Student: The target is a RiboL-PSP-HEPN domain-containing protein from the Cyanobacteriota/Melainabacteria group: MYPITLGYEEAKNRINSLMQHGHHAEALVTSVFTTEKMLRRTLRKIIVSAGFTSKVAEKLIGKINGLEAIKIYWEFYEPSGKTLIKVIGEREWSQIKQSAEMRNKLVHGVRVYEQSRCQEKTEKLLSTLDIVKQKLDETYGYSGWERFTIRKRNKLHIDPKVKIEENK

The starting design is an 86-residue minibinder: GPMTEEELQELIEALVAEYERLDLRADQLFHAQHDIAEAAGGNPSEQDIADIRELQEELDAVEEPIEVVHQKLIEAFEALQAVQAQ

A model of the two together, with the target as the first chain:
């Protein structure tokens, strides 16, 4: 039995289908969640690759809530000390942040946005996601979008940090 | 009676929070599977395979309510747009 979790292309197809059916606010919300998932999964992998156990990594990622926290903590665990912005690009981060701000205003009822504006922002974010995914895959060999299979070696295992011992 | 704009916004907030909670649980299961597969390095034991399959069943079970929340969000945003167009 194989995982039914959406892959990257399936996630994009869902977002495009929402837009094709006129559900532009939902498409924007979904696209921001897709972005957060990609970055959160990559950061969790970075934490494990830095030598933390899966148990500790899960606790750490559980306290890193939202895009700003992901950005702040990225360089703490990143193998070369790079910031998230350094890895994915300032233009790409700016687009992600703008889209997340619009999603927050939609969800909390602060602002009503025209459908064309939601559509435009979603389309820009989808293009941004392609670039971000490519940069994460090139840098780390992972971007959070593997289907369940026997995993091939990741670039992150070249020089692991000292492993923190598990509690017993 | 029909929901007000404020009630629909509260519903949307609740649905987004529920989606986020379910999505985080799905990620935990996803990572548990991948950690087993990575530790196995291409030579999974029969127990490794059984554990991965059990985790997959749990993941499938989380995906069902995720799809329900997704559909409810579509309907809630449509209803909100209709109220705002008045």
């Amino acid at each position: 039995m194989y995982p039914i979790t959406l892959g990257y292309e399936e996630a994009k197809n869902r977002i495009n289908s929402l837009m094709q059916h006129g559900h532009h606010a939902e498409a924007l919300v979904t696209s921001v969640f897709t972005t957060e998932k990609m970055l959160r999964r990559t950061l969790r992998k970075i934490i494990v690759s830095a030598g933390f156990t899966s148990k500790v990594a899960e606790k750490l990622i559980g306290k890193i809530n939202g895009l700003e926290a992901i950005k702040i903590y990225w360089e703490f665990y990143e193998p070369s000390g790079k910031t998230l912005i350094k890895v994915i690009g300032e233009r790409e981060w700016s687009q992600i942040k703008q889209s997340a701000e619009m999603r927050n205003k939609l969800v909390h009822g602060v602002r009503v946005y025209e459908q064309s504006r939601c559509q435009e922002k979603t389309e820009k974010l989808l293009s941004t996601l392609d670039i971000v995914k490519q940069k994460l895959d090139e840098t780390y060999g992972y971007s959070g979008w593997e289907r369940f299979t026997i995993r091939k070696r990741n670039k992150l295992h070249i020089d692991p940090k000292v492993k923190i011992e598990e509690n017993k | 009676g029909p929901m007000t704009e404020e009630e629909l916004q509260e519903l949307i907030e609740a649905l987004v929070a529920e989606y986020e909670r379910l999505d985080l649980r799905a990620d935990q299961l996803f990572h548990a599977q991948h950690d087993i597969a990575e530790a196995a390095g291409g030579n999974p034991s029969e127990q490794d395979i059984a554990d991965i399959r059990e985790l997959q069943e749990e993941l499938d079970a989380v995906e069902e309510p995720i799809e329900v929340v997704h559909q409810k969000l579509i309907e809630a945003f449509e209803a909100l747009q209709a109220v705002q167009a008045q």

What is the site like?

Tutor: Binder helix 1 runs past the target's V107 and F33, then its basic K37, R40, R41, R44 and K45. Helix 2 meets target L18, A25, E26 and V29. Structures and outcomes alike are computed, so prediction decides each ranking, not experiment.

Student: What do F30W, H31N and H70Q do together?

Tutor: The mutant is predicted to bind better and becomes the current lead. In helix 1, W30 keeps target R41 and adds G144, while N31 keeps R44 but leaves R41. In helix 2, Q70 gives up a hydrogen bond to target E26. No single change can take the credit.

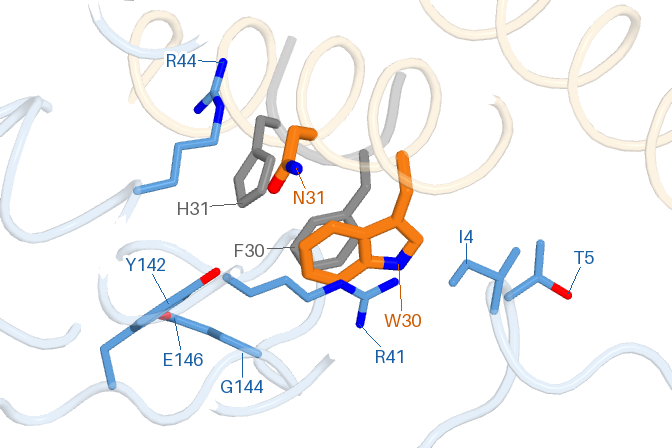
F30W and H31N near target R41, R44 and G144, with old side chains gray, new ones orange and target residues blue. Throughout, dashed lines are the polar contacts of just the one model drawn; a bond that most other predictions lack is treated as absent in the text.

Student: And E13H with N31F?

Tutor: It ranks far lower. In helix 1, H13 retains the glutamate's contacts with target V107 and H108, and F31 adds R41 to R44. Losing a negative charge or adding a bulky ring may hurt, but the contacts don't explain the drop.

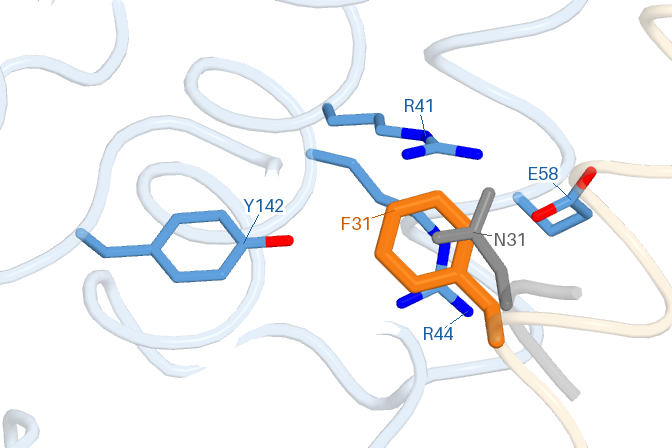
N31F near target R41, R44 and E58.

Student: What about V16P and D23V?

Tutor: The predicted effect is strongly negative. P16 keeps target V107 but loses F33, and V23 forfeits a salt bridge to target R40. Proline also lacks the backbone NH that a helix needs, so it may distort helix 1.

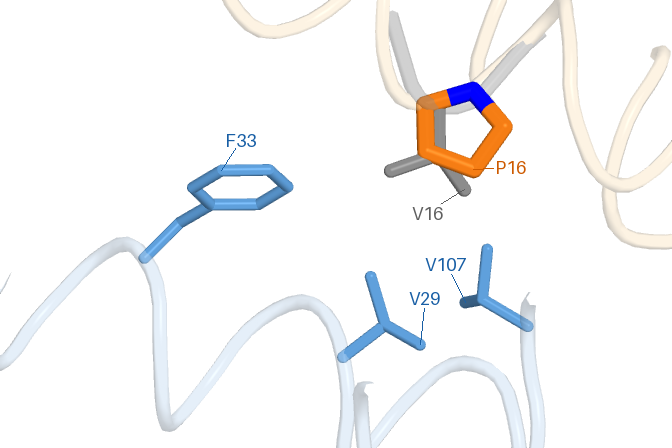
V16P near target V29, F33 and V107.

Student: How do W30F and R53E fare?

Tutor: They rank higher, and both enter the current lead. The pose shifts, and the restored F30 lies against target R41, E146 and R147. Position 53, in helix 2, has no stable contact either way, though glutamate may suit this basic site at a distance.

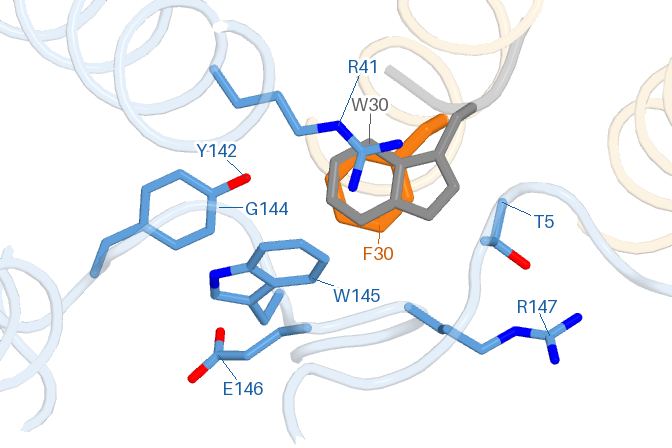
W30F near target R41, E146 and R147.

Student: What happens with V16I and E38L?

Tutor: This pair is predicted to bind much worse. I16 adds target V29, but L38, late in helix 1, trades a salt bridge with target K45 for contact with P160. The binder moves, and its E13 leaves target H108. Extra nonpolar contact may not repay those losses.

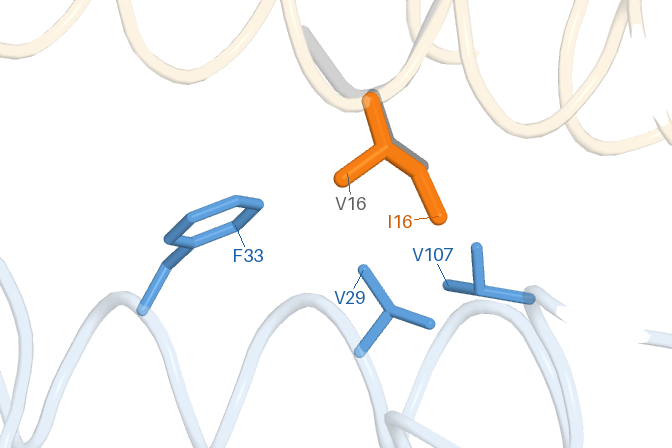
V16I near target V29, F33 and V107.

Student: And G41A, E63R and Q70I?

Tutor: The ranking is about unchanged, and the current lead stays. A41, in the loop, grazes target R153, R63 in helix 2 grazes M1, and I70 brushes R14 and L18. Such marginal contacts may explain why even a charge reversal is tolerated.

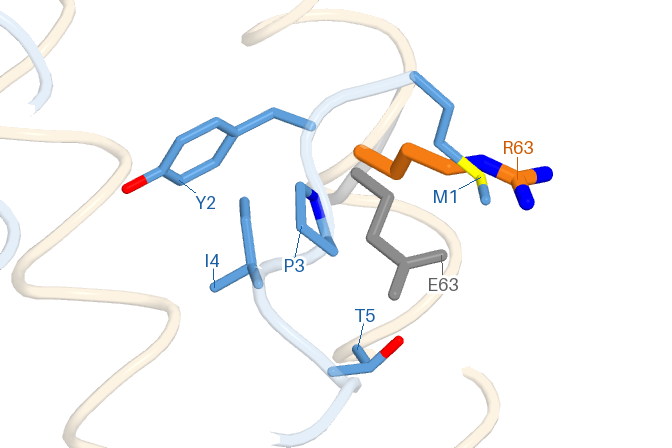
E63R near target M1, P3 and T5.

Student: What about Q9R with N31D?

Tutor: That mutant ranks far lower, despite new salt bridges. R9, early in helix 1, still rests on target G109. D31 pairs with target R44 but also sits near E58, so repulsion between acids could contribute.

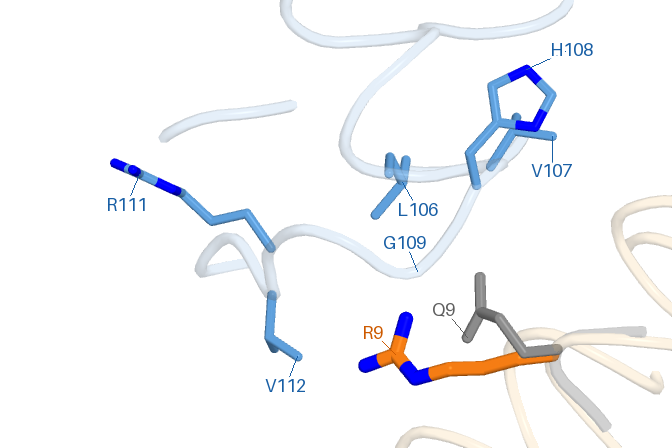
Q9R near target V107, H108 and G109.

Student: What comes of F30I, E63D and F77L?

Tutor: A large negative effect is predicted. I30 only skims target R41, and D63 skims P3 and I4. In helix 2, L77 keeps target A25 and E26 but loses V29 and L106, and the pose shifts. The smaller side chains probably cannot cover what the rings do.

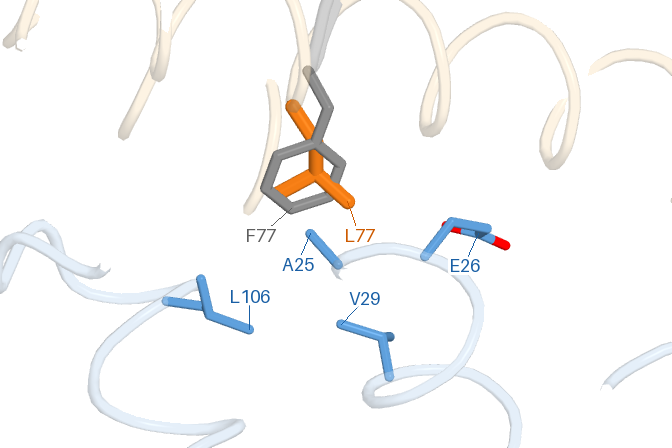
F77L near target A25, E26, V29 and L106.

Student: And E38Q with I74L?

Tutor: It is predicted to bind worse. Neutral Q38 loses the salt bridge to target K45. L74, in helix 2, gains a backbone hydrogen bond with target E26 but lets go of L18. Charge, shape or both could matter.

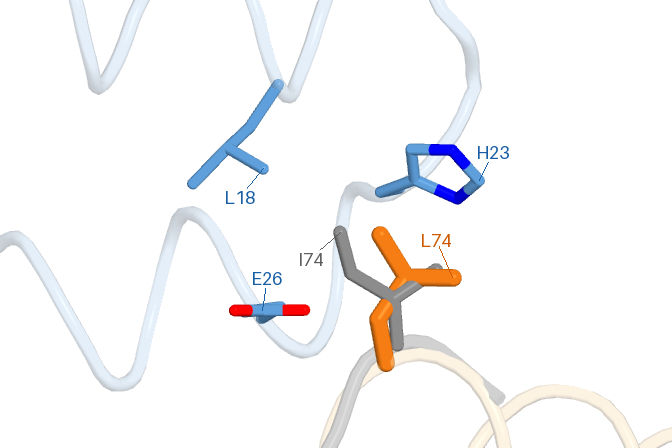
I74L near target L18, H23 and E26.

Student: How about E13R and N31L?

Tutor: They rank much lower. R13 loses target V107 and the hydrogen bond to H108, while L31 touches both R41 and R44. The pose shifts, and binder D27 loses its salt bridge to target K37.

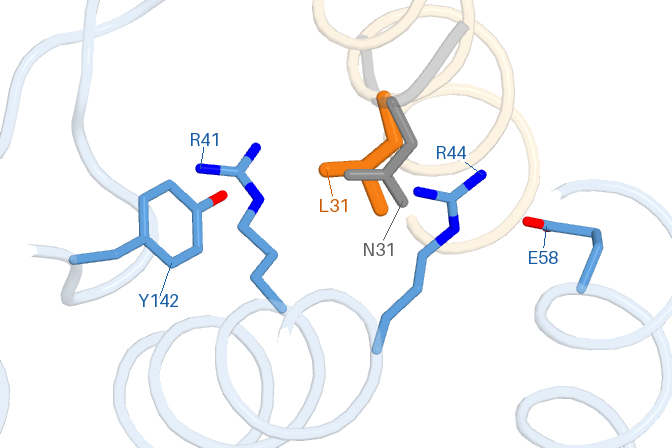
N31L near target R41, R44 and E58.

Student: What do A39S and Q84R do?

Tutor: The predicted effect is neutral, and neither is kept. Position 39, in helix 1, makes no lasting contact either way. R84, late in helix 2, leans on target V112 as glutamine does, perhaps because both have a nonpolar stem.

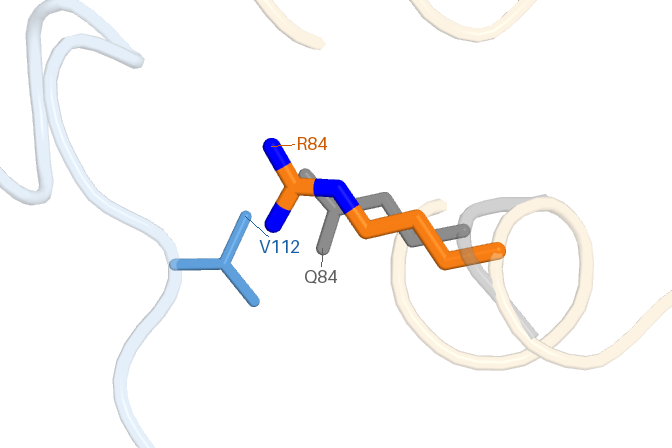
Q84R beside target V112.

Student: And D27E, A37L and G42A?

Tutor: The mutant ranks lower. In helix 1, E27 preserves salt bridges to target K37 and R41, but L37 loses alanine's contact with F148. A42, in the loop, has no steady partner. The pose shifts, possibly to accommodate the larger side chains.

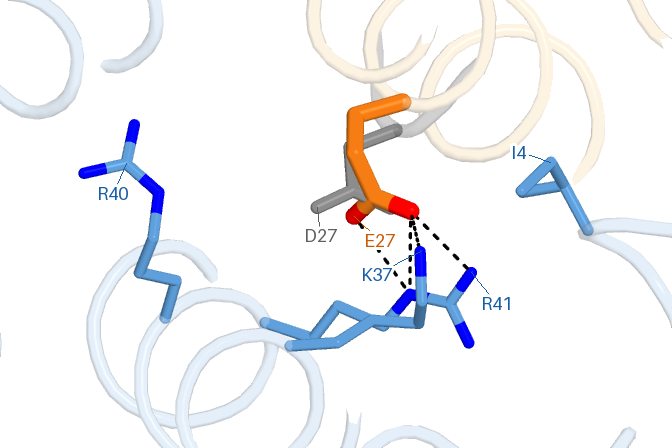
D27E near target K37, R40 and R41.

Student: What about Q9M and F77K?

Tutor: Binding is predicted to be far worse, and the binder cannot be placed reliably, so its new contacts are unknown. Q9 sits on target G109 in the current lead, and F77 covers a largely nonpolar patch around V29, where lysine's charge would plausibly be costly.

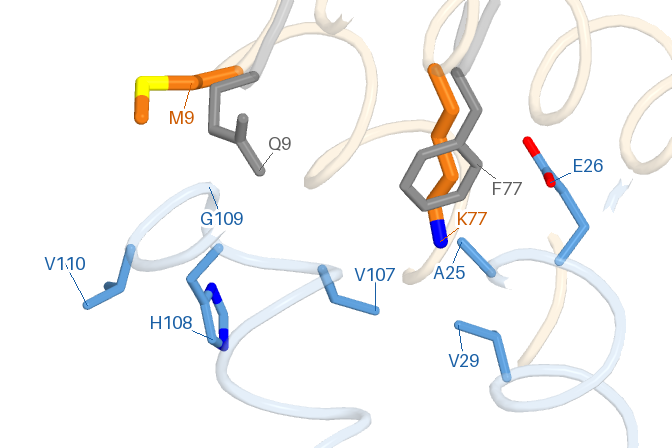
F77K and Q9M near target A25, V29, V107 and G109.

Student: How do N31H, A37V and E53R fare?

Tutor: They rank far lower. H31 gains a hydrogen bond to target R44, but V37 loses F148, and R53 has no stable partner. The pose shifts, separating binder D27 from target K37. Two earlier changes are undone here, but A37V could share the blame.

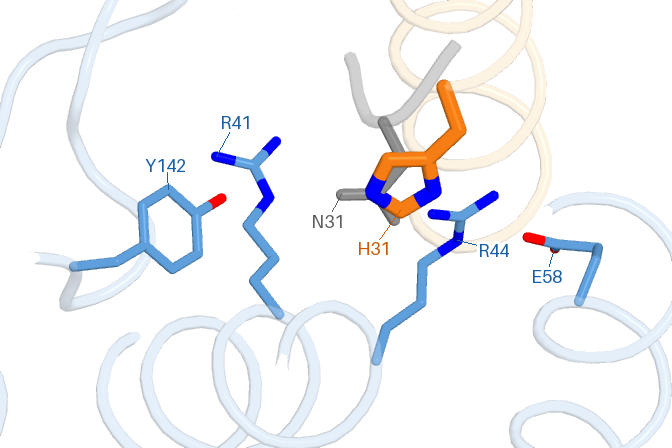
N31H near target R41, R44 and E58.

Student: And A26E with E63Q?

Tutor: The predicted effect is positive, and both join the current lead. Binder position 26, in helix 1, goes from no steady contact to a salt bridge with target K37. Position 63 has no regular partner before or after. The bridge is the likelier cause, though it is not tested alone.

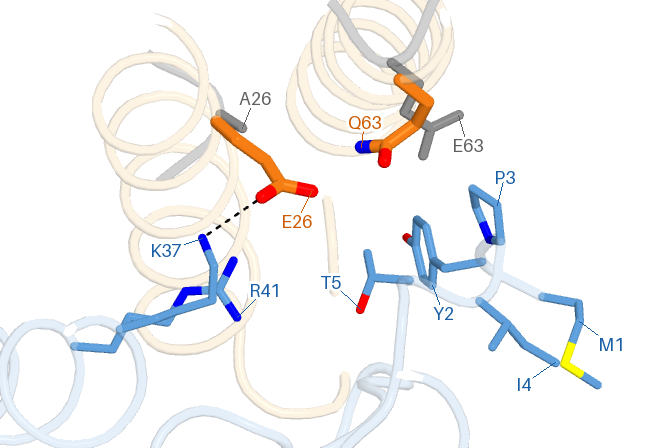
E63Q and A26E near target P3, T5, K37 and R41.

Student: What about N31A, H34F and P44V?

Tutor: This mutant is predicted to bind worse. A31 still touches target R44, and V44, in the loop, still touches I150. F34, in helix 1, leaves target F148 for K45 and Y142. Losing that ring contact, asparagine's amide or proline's rigidity could each cost something.

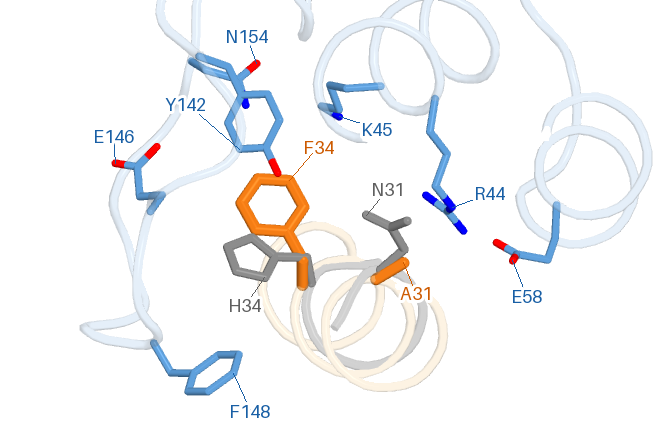
H34F and N31A near target R44, K45, Y142 and F148.

Student: Which design is best overall?

Tutor: The one carrying A26E, H31N, R53E, E63Q and H70Q. It ranks far higher than the start, with a confidently predicted interface: GPMTEEELQELIEALVAEYERLDLREDQLFNAQHDIAEAAGGNPSEQDIADIEELQEELDAVQEPIEVVQQKLIEAFEALQAVQAQ

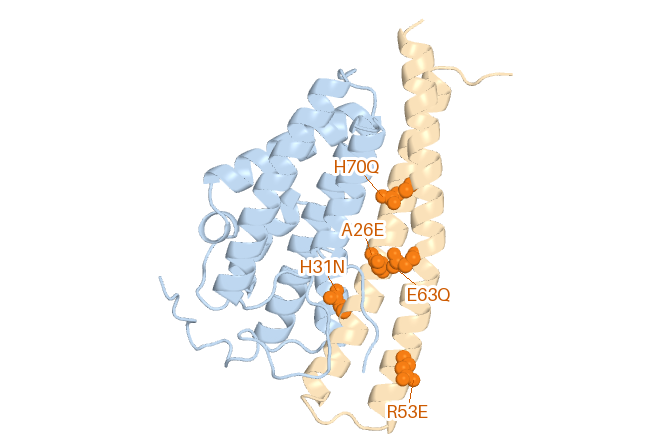
The final complex, with the target pale blue, the binder pale orange and side chains that differ from the start as orange spheres.

Student: So what does this target want from a binder?

Tutor: The predictions favor acids facing its basic helix: binder D23, E26 and D27 at target K37, with D27 also reaching R40 and R41, and D35 at R44. They favor keeping E38, and asparagine at 31, between target R44 and E58, where every replacement belongs to a lower-ranking mutant.

For packing, they favor binder V16 on target F33 and V107, F30 on R41, a small A37 on F148, I74 on L18, and the F77 ring on A25, V29 and L106. Binder Q9 and E13 supply hydrogen bonds around target L106 to H108, while positions 39 and 84 look tolerant.

The predictions argue against proline within helix 1, smaller or charged replacements for F77, bulk at 37, and removing the acids at 13, 23 or 38. Since the changes come in groups, each of these preferences is an inference.